Client: A tryptophan on a target strand stands out at this site, beside the nanobody's first residues. The target is a PrcB C-terminal domain-containing protein from Planctomycetota.

Target: MLVGAVAIVGCQLDKPGPTTLPADAEELPILWQTSGTYSRLTKAVRLVIRDAGTLAQVPLCEVPVNFETEMVLLAGLGPTPRSDCGIIIQQAWKKNGRIWVLERQVYPGSQMSSGLRPASPWTVVVVPRSDLDVEGYSSSPPRGLLLPGSPPH

Starting nanobody, numbered sequentially: QVQLVETGGGLVQAGGSLRLSCAASGNISGINEMGWFRQAPGKQRELVAAITRGGSTDYADSVKGRFTISRDNTKGSVYLQMNSLKPEDTAVYYCAALVSEGEFNTPVYWGRGTQVTVSS

Here is the predicted structure of the unmutated complex.
Amino acid sequence: MLVGAVAIVGCQLDKPGPTTLPADAEELPILWQTSGTYSRLTKAVRLVIRDAGTLAQVPLCEVPVNFETEMVLLAGLGPTPRSDCGIIIQQAWKKNGRIWVLERQVYPGSQMSSGLRPASPWTVVVVPRSDLDVEGYSSSPPRGLLLPGSPPH
Amino acid sequence: QVQLVETGGGLVQAGGSLRLSCAASGNISGINEMGWFRQAPGKQRELVAAITRGGSTDYADSVKGRFTISRDNTKGSVYLQMNSLKPEDTAVYYCAALVSEGEFNTPVYWGRGTQVTVSS
């Protein structure tokens, strides 16, 4: 019997993914990372971004990236009912000719800036460039990804 | 954008002390809060300590009385003095900065982390 183990329901990642780094995997270093609670993202999204034109279509933040040697991984949960729910990319690695991404939830509100109100959480990382497919990540933003009008100020 | 660099991690015996430092660069004028998170293997990243621009602090219950956070607003630096270290404090420690870049644009920037290992 599990005693005292209670999962907090209501702040879950929107899709399953890897939970641990395999021992024989080639880790990709995360060179830079930011995250945010609010955005104009209208839906869950996972993007691998390899050029400035694509990055400009999803203006969540300024990203210090050199696309000659680096690329961007972007993950967004889309609208959520809770602002104490966030996402980070904890690790990425190469294995079996693909890149795998370990995503984790995080509570940015525990940093005294959020409450229990609607959000659209996101994270952006810079990693070394690779042409390998990134499992669960697309190279093209979907249509209707951003709300029209003013950016989230 | 903001970049954060942590220093001061390492291997230390239980009962020992370490001081972590974090330097911010980039557009640091908008930094509202800074803090430290930690992540042990297989666990979620958890808050350790946070400090506002005005000096108000918050600590995880597990570190109260042992850890002290401090901040230099002019340099954009934050520090974590860790005393009476225990093996359960072993983790990668991440510096974090909450930045106001607009009314609803308050991203958190993360450092790459520094390993702290406490041996028994």
């Amino acid at each position: 019997m599990l005693v005292g183990a209670v999962a907090i329901v209501g702040c879950q990642l929107d899709k399953p993914g890897p939970t641990t780094l395999p021992a024989d995997a080639e880790e990709l270093p995360i060179l830079w990372q930011t995250s945010g609670t609010y955005s104009r993202l209208t839906k869950a999204v996972r993007l691998v971004i390899r050029d400035a034109g694509t990055l400009a279509q999803v203006p969540l933040c300024e990203v210090p990236v050199n696309f000659e040697t680096e690329m961007v991984l972007l993950a967004g949960l889309g609208p959520t009912p809770r602002s104490d729910c966030g996402i980070i990319i904890q690790q990425a690695w190469k294995k079996n000719g693909r890149i795998w991404v370990l995503e984790r939830q995080v509570y940015p509100g525990s940093q005294m800036s959020s409450g229990l109100r609607p959000a659209s959480p996101w994270t952006v990382v810079v990693v070394p460039r690779s042409d390998l497919d990134v499992e669960g990540y697309s190279s093209s933003p979907p249509r209707g990804l951003l709300l029209p009008g003013s950016p989230p100020h | 954008q903001v970049q954060l660099v942590e220093t001061g991690g390492g291997l230390v015996q239980a009962g020992g002390s370490l001081r972590l430092s974090c330097a911010a660069s980039g557009n640091i004028s908008g930094i509202n809060e800074m803090g430290w998170f930690r992540q042990a293997p297989g666990k979620q990243r958890e808050l350790v300590a946070a400090i506002t621009r005005g000096g108000s602090t918050d600590y995880a219950d597990s570190v109260k009385g042992r850890f002290t956070i401090s901040r230099d607003n002019t340099k954009g630096s934050v520090y974590l003095q860790m005393n009476s270290l225990k093996p359960e404090d072993t983790a990668v420690y991440y510096c974090a900065a909450l930045v106001s870049e607009g009314e609803f644009n308050t991203p958190v920037y993360w450092g790459r982390g520094t390993q702290v290992t406490v041996s028994s």

Consultant: That is the target's W32. Every structure here is computed, and each effect on binding reflects a model's judgment of the interface, not a measurement.

Client: What does L98D+P107D+V108T do in the binder's CDR3?

Consultant: It is heavily disfavored by the calculation, with no reliable pose. Originally, binder P107 rests on target W122, and binder V108 hydrogen-bonds through its backbone to target T34 and S35. Added charge may suit this region poorly, but no swap is isolated.

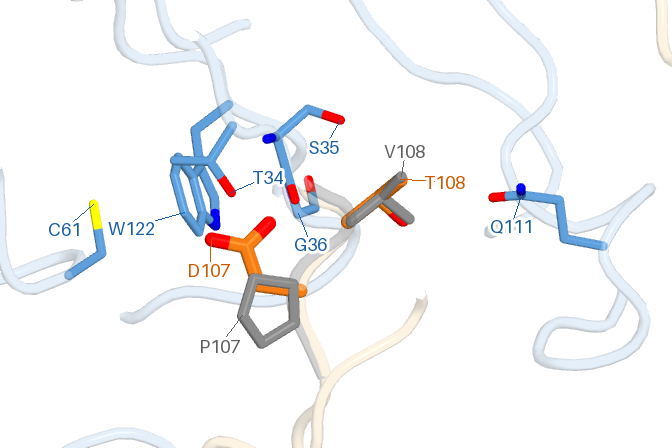
V108T and P107D overlaid on the earlier pose near target T34, S35 and W122, with old side chains gray, new ones orange and target residues blue. Throughout, dashed lines are the polar contacts of just the one model drawn; the text follows the consensus of the predictions, so the two can differ.

Client: And A96R+L98F, also in CDR3?

Consultant: Far inferior by the score. Neither original residue holds a steady target contact, and the variant cannot be placed confidently. Crowding by larger side chains is only a guess.

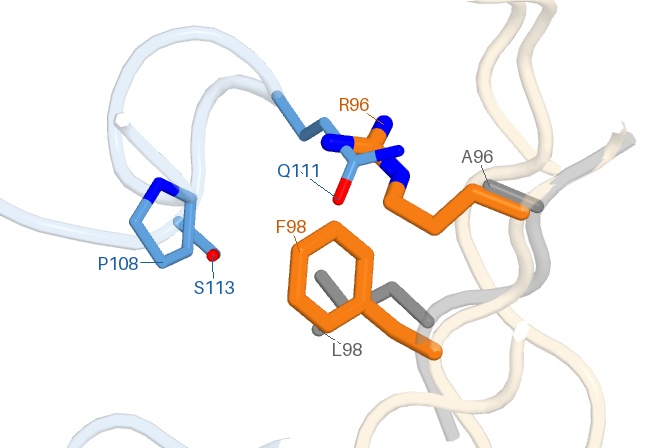
L98F and A96R overlaid on the earlier pose near target P108, Q111 and S113.

Client: What about L98M+F104D+V108I in that loop?

Consultant: It outperforms the start in silico and becomes the running best. Flexible M98 reaches target M112, a plausible hydrophobic match. D104 forms a salt bridge with target R117, whereas phenylalanine only grazed target Y38. I108 keeps the backbone bonds. Any of them could contribute.

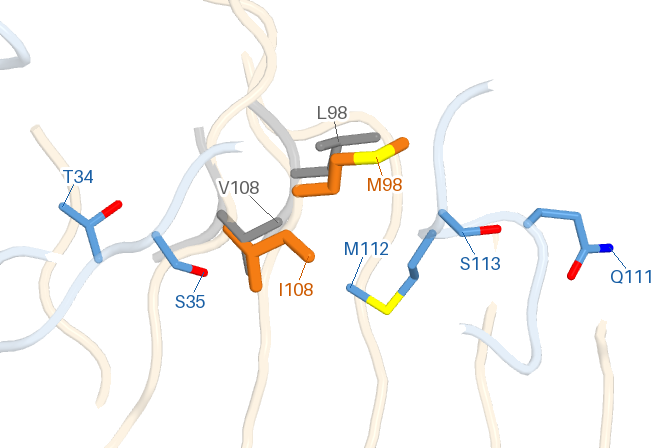
V108I and L98M near target T34, S35 and M112.

Client: Staying in CDR3, A96D+N105L+P107Q?

Consultant: This underperforms badly in silico, leaving no trustworthy pose. Binder A96 and N105 only brush the target, but P107 lies against target W122. Proline suits an aromatic face and stiffens a loop, so its loss is a suspect again.

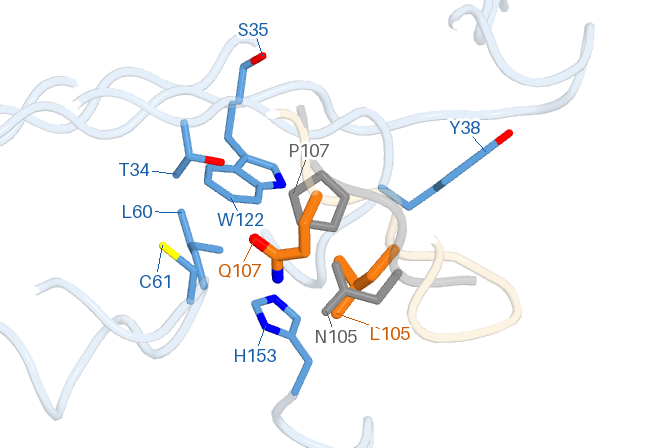
P107Q and N105L overlaid on the earlier pose near target Y38, W122 and H153.

Client: How about E33N in CDR1 plus E103I in CDR3?

Consultant: The calculation strongly favors it, making it the running best. Binder E33 lay against target Q111 and M112; the shorter, neutral N33 hydrogen-bonds to Q111's backbone. Binder M98 also gains target S113. Position 103 has no steady contact either way, though shedding either negative charge might help.

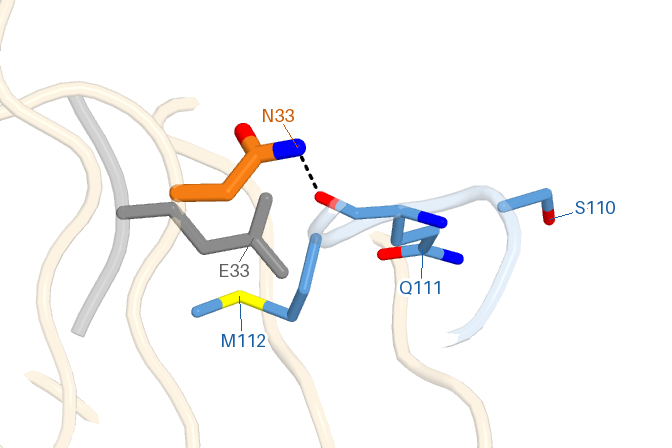
E33N beside target S110, Q111 and M112.

Client: Next, T57W in CDR2 with M98Y?

Consultant: It is far inferior by the score. Y98 keeps target M112 and hydrogen-bonds to target P108's backbone, but loses S113. W57 gives up threonine's faint touch on target Q111, and binder N33 stops packing there. A new hydrogen bond does not guarantee improvement.

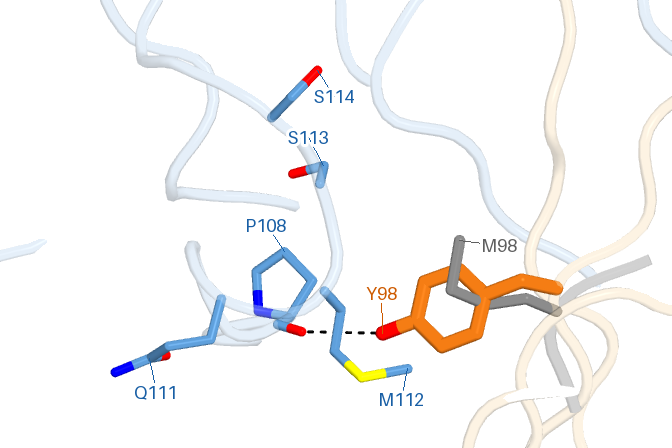
M98Y among target P108, M112 and S113.

Client: And D104Y+I108L+Y109M in CDR3?

Consultant: The calculation disfavors it sharply. Y104 gives up the salt bridge and only skims target P152. L108 keeps the backbone bonds but loses isoleucine's contact with target P108, while M109 still lies on target W32 and T34. Binder N33's packing goes too, so the cause is unresolved.

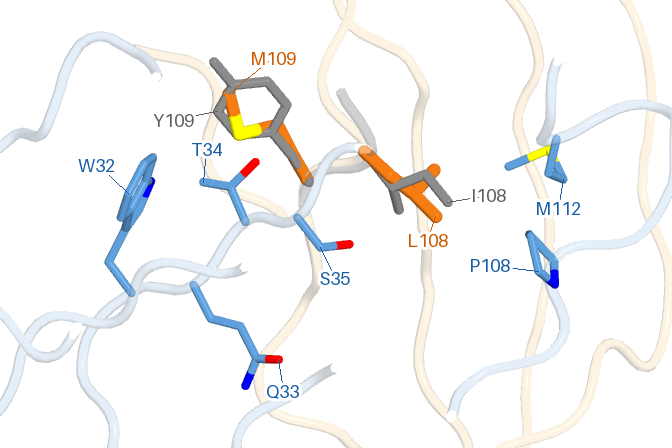
I108L and Y109M along target W32, T34 and S35.

Client: What of D58Q in CDR2, with M98Y+D104S?

Consultant: It underperforms by a wide margin in silico and has no dependable pose. The replaced residues contact target Q111, M112, S113 and R117. Both variants with binder Y98 fare poorly, which suggests, without proving, that a rigid ring fits worse than methionine.

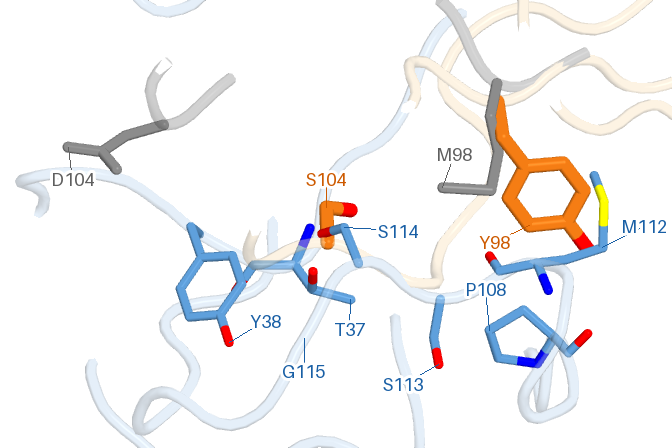
D104S and M98Y overlaid on the earlier pose near target Y38, M112 and S113.

Client: Just A50S, in CDR2?

Consultant: By the score, far inferior. Binder A50 sits against target M112, and with serine no convincing pose emerges. A hydroxyl may be awkward beside that greasy side chain, at least in this version of the binder.

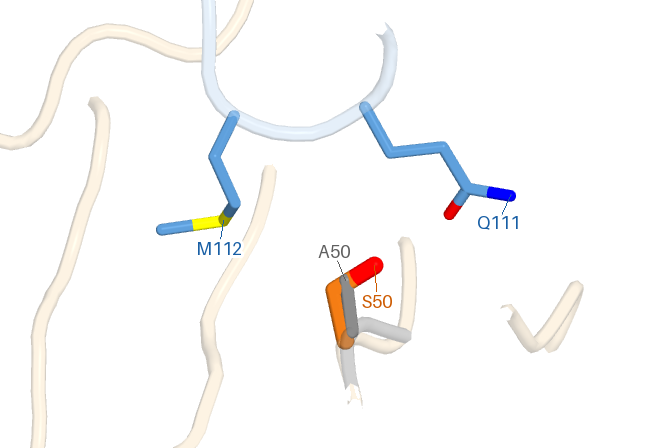
A50S overlaid on the earlier pose near target Q111 and M112.

Client: G35Y in CDR1, with S56G+T57S in CDR2?

Consultant: Strongly disfavored by the calculation, again without a credible pose. Binder G35 lightly touches target M112, and S56 and T57 graze target Q111. Tyrosine may fill space that M112 needs.

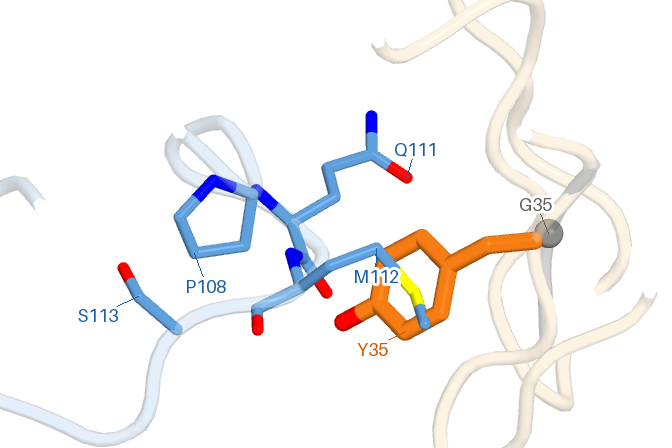
G35Y overlaid on the earlier pose near target P108, Q111 and M112.

Client: T106V alone, in CDR3?

Consultant: It is superior by the score and becomes the running best. Threonine hardly meets target S114, whereas valine packs against it. Trading a hydroxyl for a methyl keeps the shape and probably eases burial. Binder N33 stops packing on target Q111 here too, so that contact appears dispensable.

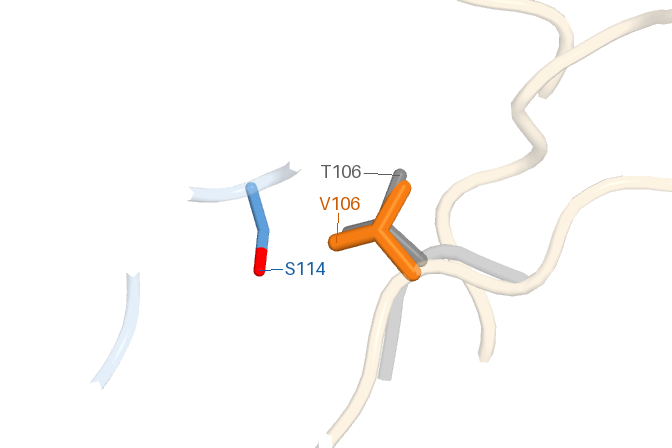
T106V beside target S114.

Client: M34L in CDR1 with S56N in CDR2?

Consultant: It underperforms greatly in silico. The binder docks differently, and the faint contacts of these positions with target M112 and Q111 disappear. Such small losses do not explain the shift.

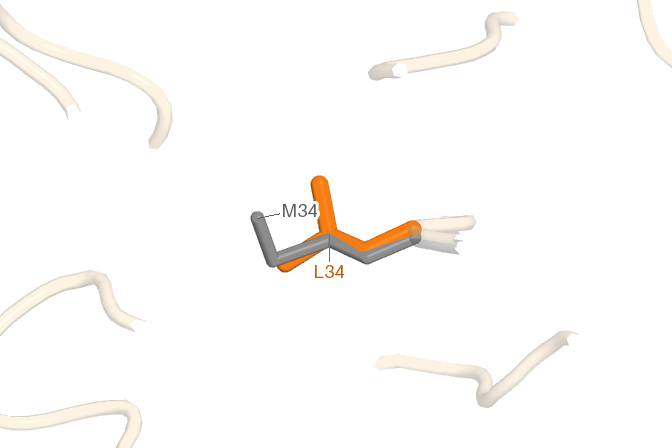
M34L, with the old binder overlaid on the new pose and no target residue close enough to draw.

Client: N105Y+Y109M in CDR3?

Consultant: The calculation disfavors it heavily. The pose changes, and Y105 loses asparagine's light touch on target L60 and W122. Binder Y109 packed on target W32 and T34, while M109 merely skims that strand. Both variants with M109 fare badly, hinting that the aromatic ring matters.

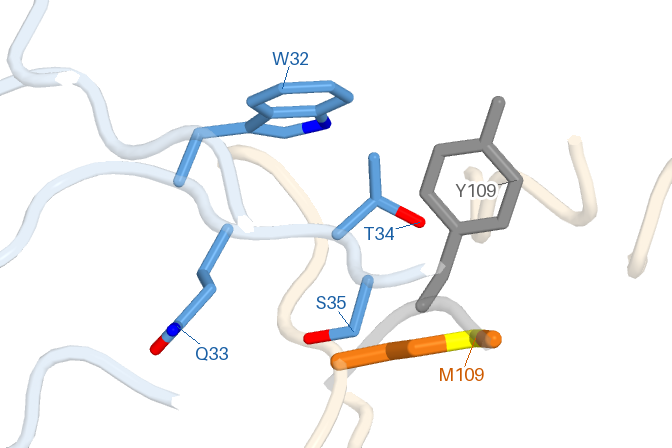
Y109M near target W32, Q33, T34 and S35.

Client: G35D by itself, in CDR1?

Consultant: Far inferior by the score, with no reliable pose. Aspartate would put bulk and charge beside target M112. Together with the tyrosine variant, this suggests that binder position 35 needs to stay tiny.

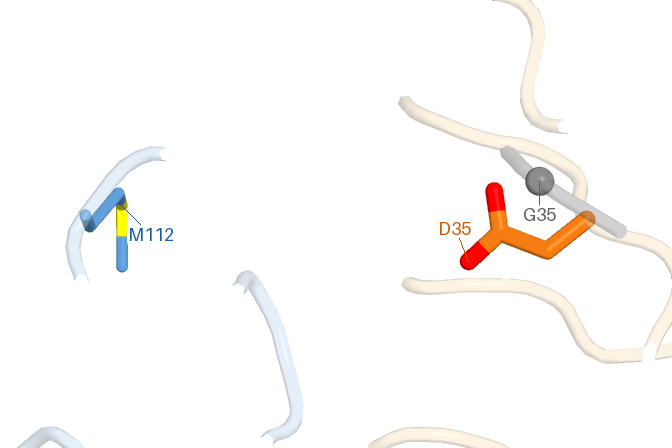
G35D overlaid on the earlier pose near target M112.

Client: And A50S+D104Y+N105G?

Consultant: It outperforms the running best in silico and replaces it. Binder D104, by now paired with target R40, gives way to a tyrosine lying on target P59, L60 and C61, a largely nonpolar patch. G105 trades light contacts with target L60 and W122 for Y38 and L116. S50 keeps target M112 and hydrogen-bonds to Q111, which binder T52 and S56 also engage. Binder R45 gains a bond to target Q33, while binder Q3 loses target W32 and I108 loses M112.

A50S and D104Y each appeared in disfavored variants, so context matters. Glycine's flexibility may let the loop settle differently, but that is inference.

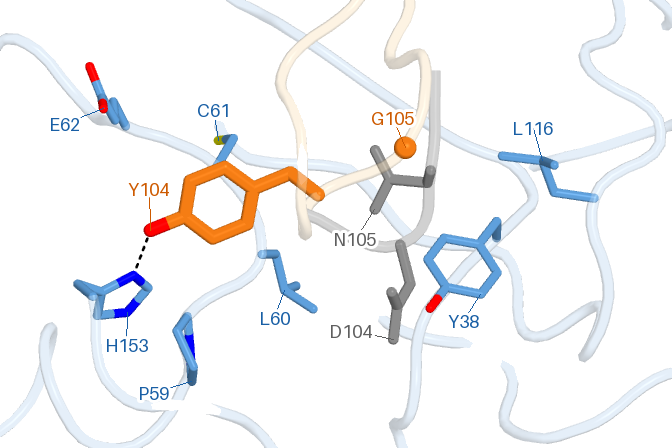
D104Y and N105G near target Y38, P59, L60, C61 and L116.

Client: Which design is best overall?

Consultant: That last variant, far superior to the start by the score, with a confidently predicted interface. It carries E33N+A50S+L98M+E103I+D104Y+N105G+T106V+V108I.

Final nanobody: QVQLVETGGGLVQAGGSLRLSCAASGNISGINNMGWFRQAPGKQRELVASITRGGSTDYADSVKGRFTISRDNTKGSVYLQMNSLKPEDTAVYYCAAMVSEGIYGVPIYWGRGTQVTVSS

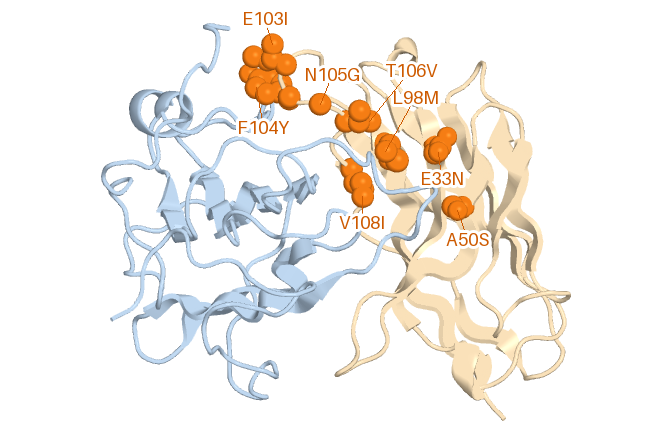
The final complex, target pale blue and binder pale orange, with side chains that differ from the start as orange spheres.

Client: So what does this target want?

Consultant: The predictions favor backbone bonding from binder I108 and W110 to the target strand Q33 to S35, flanked by aromatic Y109 on target W32 and binder P107 on target W122. Binder framework residues Q39 and R45 add contacts with target Q90 and I88.

Around target M112 and S114, they favor nonpolar binder side chains: F37, flexible M98 and compact V106. Target Q111 suits small, neutral hydrogen-bonders such as binder N33 and, in the final setting, S50. Binder Y104, alongside G105, covers the target's L60 patch.

They argue against bulk or charge at binder 35 and, less surely because those swaps came in groups, against charge at 96, rings at 98, or replacing P107 or Y109.